# A nanobody against the VapC endonuclease

The starting design was a 124-residue nanobody set against VapC, a tRNA(fMet)-specific endonuclease from Methanomicrobia. Nothing was measured in a laboratory: all structures were predicted, and each outcome reflects a model's assessment of the interface.

Target: MKSYKPMVAVDTSAIVKWFKIEENRESALKLRSWTEEGEITLVISAILPSECARGLKKAGWENKEIYEALDLLDRITNLCAIDLIPVDRLVVKSAQALVVEQNLYSADAIHAATAILTGSDFFVSSDAHHTKKSLEEYMENKGVKVLKLSEIERIEEE

Starting nanobody: QVQLVESGGGLVQAGGSLTLSCVASGRIDSSYGMGWFRQAPGKEREFVAAISLSDGSTNYADSVKGRFTISRDDAKNTVYLQMNSLKPEETAVYYCAAARFATSPRLFQIYSYWGQGTQVTVSS

Residues are numbered sequentially along each chain, not by an antibody scheme. CDR3 made nearly all the contacts, lying across a largely helical target surface, with the binder's F101 and I110 against hydrophobic side chains. From CDR1, R27 reached the target's E37. Each step paired two mutations and was compared with the template, the best design so far.

## The CDR3 anchors and their neighbors

Step 1 was S52R+S112A. The binder's S52, in CDR2, had no steady contact, while S112 grazed the target's L29 and R32. The calculation disfavored the pair. A112 packed on the target's R32, and R52 made no lasting contact. Elsewhere, the binder's T103 and S104 gained hydrogen bonds, but R27 lost its salt bridge and both F101 and I110 lost some packing, which may have outweighed the gains.

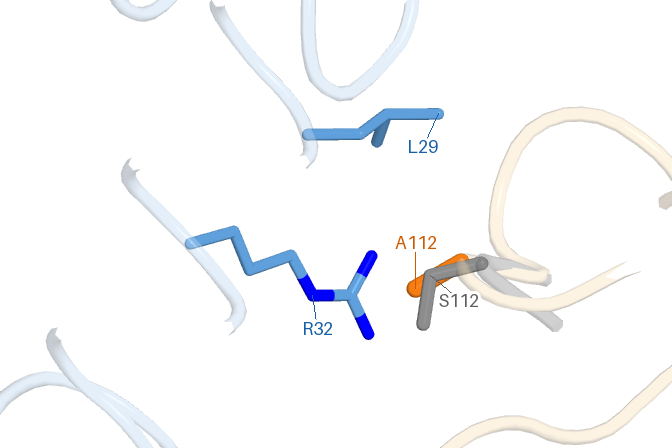
S112A near the target's L29 and R32, with the old side chain gray, the new one orange and target residues blue. Throughout, dashed lines are the polar contacts of just the one model drawn; the text goes by what most predictions agree on, which may be fewer bonds.

Step 2 tried R100S+F101W. R100 had packed on the target's E36 and hydrogen-bonded to its backbone. F101 had rested against E36, I76, L79 and C80, with a backbone hydrogen bond to R75. This variant was strongly disfavored, and the model could not place it reliably. Tryptophan may be too bulky here, or serine too short to replace arginine.

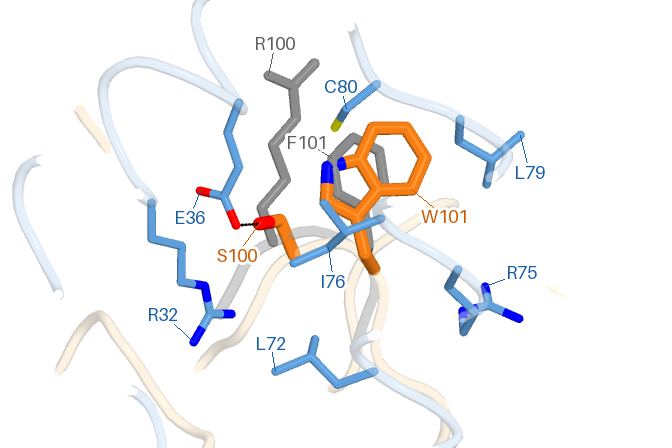
R100S+F101W beside the target's E36, R75, I76, L79 and C80.

In step 3, R100S+R106L, the same arginine was replaced along with R106, whose backbone bonded to the target's E68. The calculation again went heavily against the change, leaving no trustworthy pose. Removing two positive charges near an acidic surface is a plausible cause, although R100S was never tested alone.

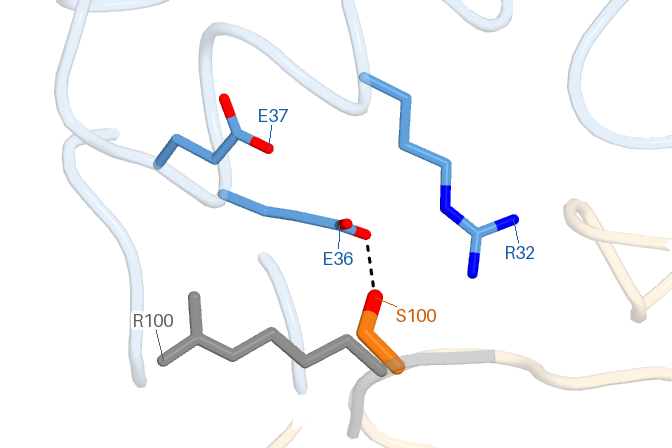
R100S near the target's R32, E36 and E37.

Step 4, F101D+F108L, altered the ring beside the target's I76 and L79 and another that lay on its I21. The pair was disfavored by a wide margin, with no dependable placement. Aspartate would bring a charge against hydrophobic residues and close to the target's E36, probably a costly exchange.

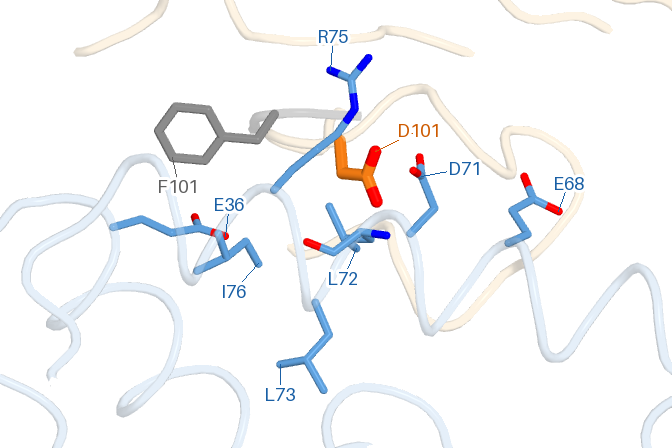
F101D laid onto the template's pose, near the target's E36, L72, R75 and I76.

Step 5 combined I110G+S112F. I110 had packed against the target's F19, E68, A69 and L72, its backbone bonding to R32, while S112 only brushed L29 and R32. The calculation sharply disfavored the result and left its position uncertain. Glycine would empty a hydrophobic site and loosen the loop, so this says little about phenylalanine at 112.

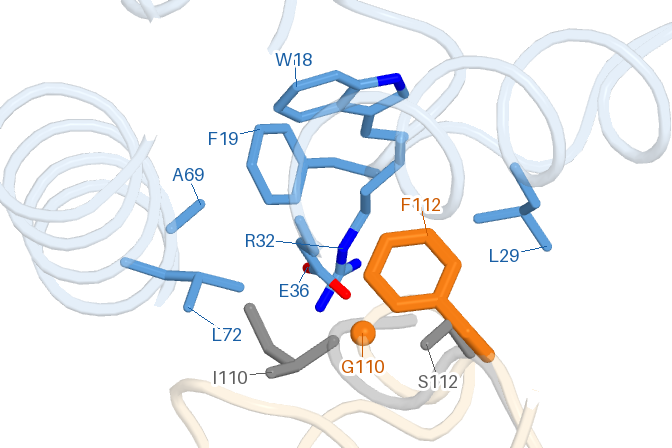
I110G+S112F laid onto the template's pose, among the target's F19, L29, R32, A69 and L72.

Step 6, R27Y+F101L, changed the salt-bridge partner of the target's E37 and the ring on its I76, L79 and C80. It was heavily disfavored, and no clear binding mode emerged. Leucine keeps the hydrophobicity but may cover the patch less well, and losing arginine's charge could also have contributed.

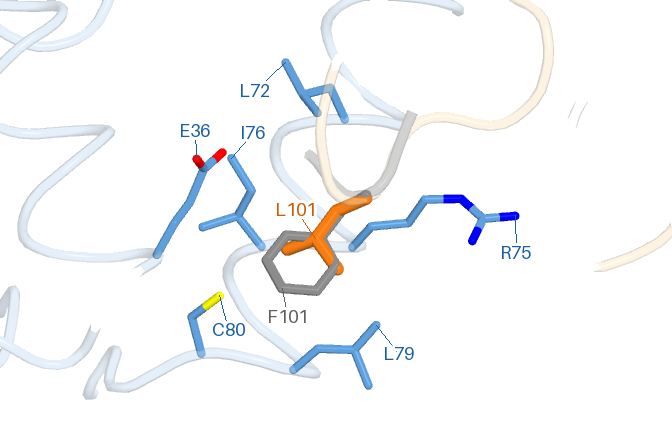
F101L beside the target's E36, I76, L79 and C80.

Step 7 introduced M34F+Q109G. The binder's M34, in CDR1, had no stable contact. Q109 lay against the target's F19, I21 and W61 and bonded through its backbone to R25. The calculation was essentially indifferent. G109 kept that bond while giving up the packing, F34 stayed out of contact, and F101 no longer packed on the target's E36. The backbone at 109 therefore seems to matter more than the glutamine side chain. The starting design remained the template.

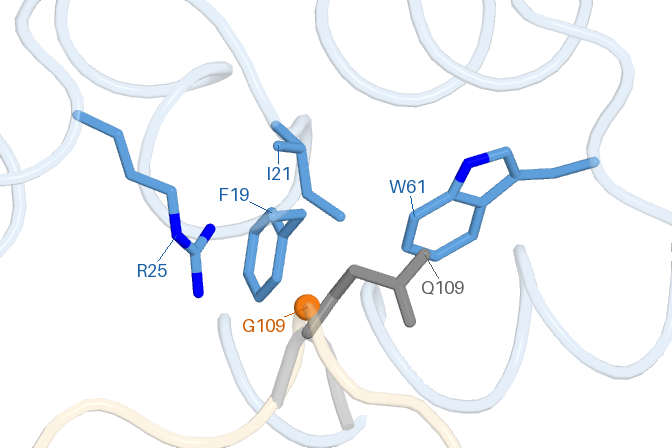
Q109G near the target's F19, I21, R25 and W61.

Step 8 was F101I+L107H, replacing the ring on the target's I76 patch and a leucine that leaned on its E65 and E68. The variant was greatly disfavored and could not be positioned with confidence. Isoleucine branches close to the backbone and may be a poor substitute for a flat ring, though the histidine could share the blame.

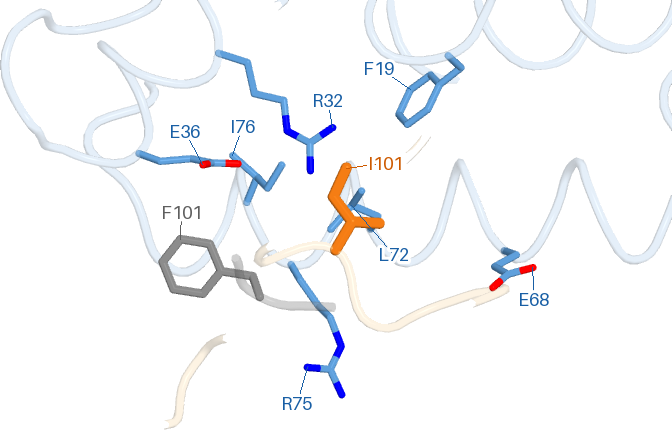
F101I laid onto the template's pose, near the target's E36, L72, R75 and I76.

## The end of CDR3 and the charged rim

Step 9 made I110Y+Y113N. I110 occupied the site lined by the target's F19, A69 and L72, and Y113 hydrogen-bonded to its S33. The calculation disfavored this pair, and the pose was unreliable. Tyrosine's hydroxyl might lack a partner in that site, or the shorter asparagine might fall short of S33.

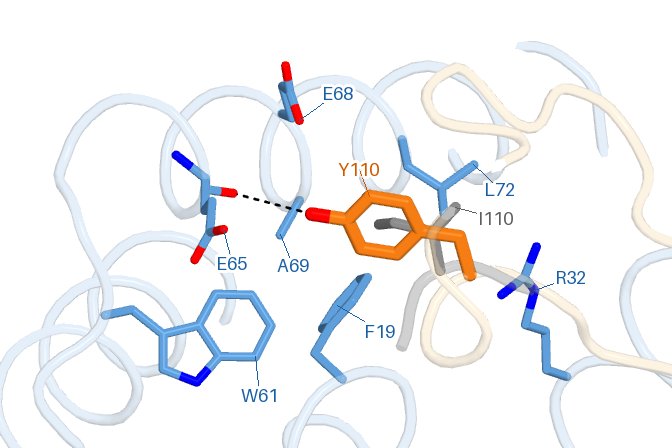
I110Y among the target's F19, W61, E68, A69 and L72.

Step 10, Q109D+S112Q, changed the glutamine on the target's F19, I21 and W61 and the serine skimming its L29 and R32. The outcome was strongly disfavored, without a credible pose. Since glycine had been tolerated at 109, lost packing alone is an unlikely explanation. A charge beside hydrophobic residues, or a larger polar group at 112, is more plausible.

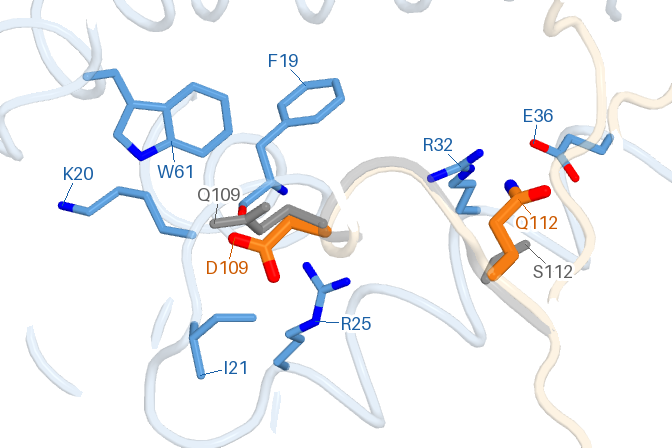
Q109D+S112Q laid onto the template's pose, near the target's F19, I21, R25, R32 and W61.

Step 11 paired T103D+S112L. Both old residues made only glancing contact, T103 with the target's R75 and S112 with its L29 and R32. The calculation favored this design, and it became the template. D103 formed a salt bridge with R75, while L112 packed on L29, R32 and S33. The binder's L107 gained a backbone bond to E68, although Q109 and I110 lost some packing and Y113 lost its bond to S33. Opposite charges and a better-filled nonpolar gap could both have helped, but their shares cannot be separated.

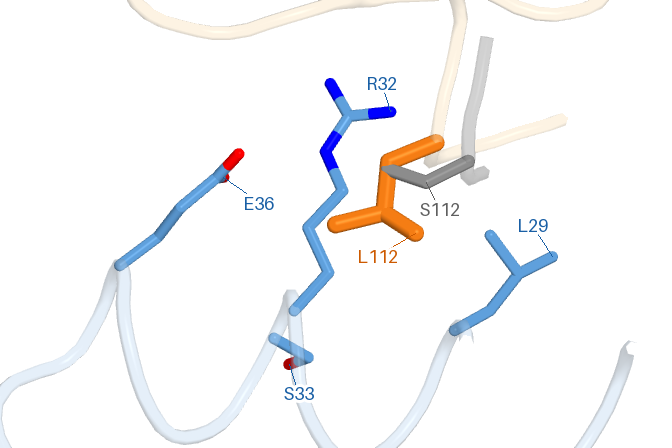
S112L beside the target's L29, R32, S33 and E36.

Step 12 applied A99G+Y113V to the new template. A99 just reached the target's R32, and Y113 now only grazed its S33, E36 and E37. The change was severely disfavored, with no reliable pose. Such light contacts do not explain the result, and these residues may instead support the base of CDR3.

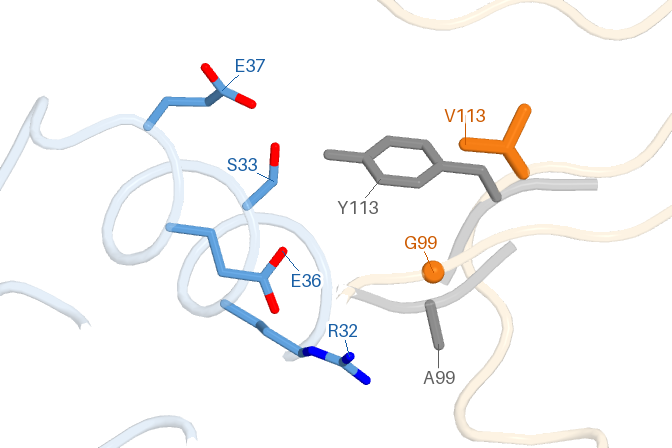
A99G+Y113V near the target's R32, S33, E36 and E37.

## The sites around the target's F19, L29 and E37

Step 13 was R27T+I110F. R27 held its salt bridge to the target's E37, while I110 packed on F19, E68 and L72 and bonded through its backbone to R32. This pair was favored by the calculation and was carried forward with D103 and L112. T27 hydrogen-bonded to and packed on E37. F110 kept the isoleucine's contacts and added W61 and A69. The binder's Y113 regained its bond to S33, while residues 105 to 107 lost contacts with E68. The ring probably filled its site more completely, though threonine may also have contributed.

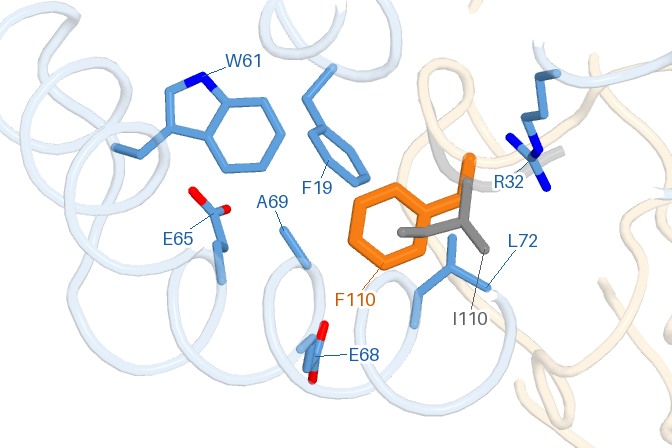
I110F among the target's F19, W61, E68, A69 and L72.

Step 14, F110H+Y113P, replaced that ring and the tyrosine now hydrogen-bonded to the target's S33 and E37. The calculation disfavored it strongly and found no convincing placement. Histidine is smaller and more polar than phenylalanine, while proline removes the hydroxyl and constrains the backbone. Either could be responsible.

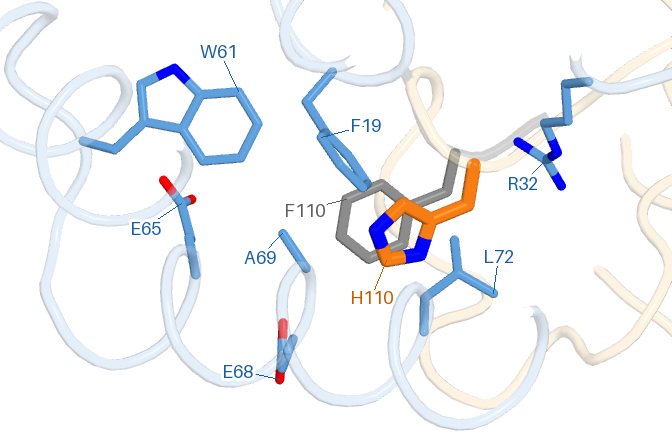
F110H among the target's F19, W61, A69 and L72.

Step 15 tested D103T+L112A, changing the aspartate paired with the target's R75 and the leucine on its L29, R32 and S33. The variant was heavily disfavored, and its pose was uncertain. This supports the value of the pair from step 11, again without showing which member mattered more.

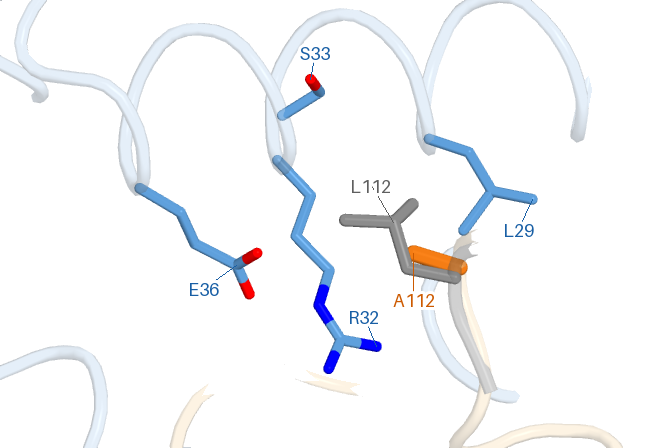
L112A near the target's L29, R32, S33 and E36.

Step 16 combined Y32L+F110L. The binder's Y32, in CDR1, made a faint contact with the target's E37, and F110 spanned F19, W61, E68, A69 and L72. The calculation disfavored the change. The binder's L32 had no steady contact, and L110 kept the ring's partners except W61, which L107 also lost. R100 traded its bond to the E36 backbone for a salt bridge with E37. Leucine may be too small to reach W61, although the CDR1 mutation could also have mattered.

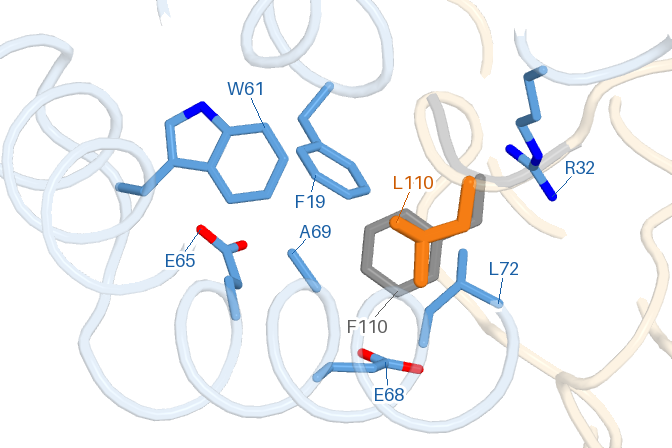
F110L among the target's F19, W61, E68, A69 and L72.

## The whole interface

The best design came from step 13 and carried R27T+T103D+I110F+S112L. It was strongly favored over the start, with a confidently predicted interface.

Final nanobody: QVQLVESGGGLVQAGGSLTLSCVASGTIDSSYGMGWFRQAPGKEREFVAAISLSDGSTNYADSVKGRFTISRDDAKNTVYLQMNSLKPEETAVYYCAAARFADSPRLFQFYLYWGQGTQVTVSS

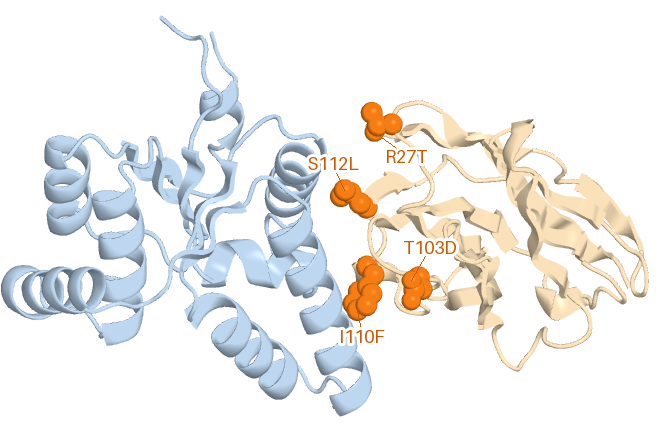
The final complex, with the target pale blue, the binder pale orange and side chains that differ from the start shown as orange spheres.

The predictions favor a CDR3 with two phenylalanine anchors: F101 on the target's I76, L79 and C80, and F110 among its F19, W61, A69 and L72. They also favor leucine at 112 against the target's L29 and R32, and an acidic residue at 103 facing its R75. Around these, the preferred design kept R100 by the target's E36, Y113 by S33 and E37, and a hydrogen-bonding threonine at 27 by E37. Position 109 appears to serve mainly through its backbone bond to the target's R25.

Because mutations always came in pairs, these individual preferences are inferences. With that limit, the predictions argue against replacing F101, R100 or Y113, placing a small or polar side chain at 110, or putting a negative charge at 109.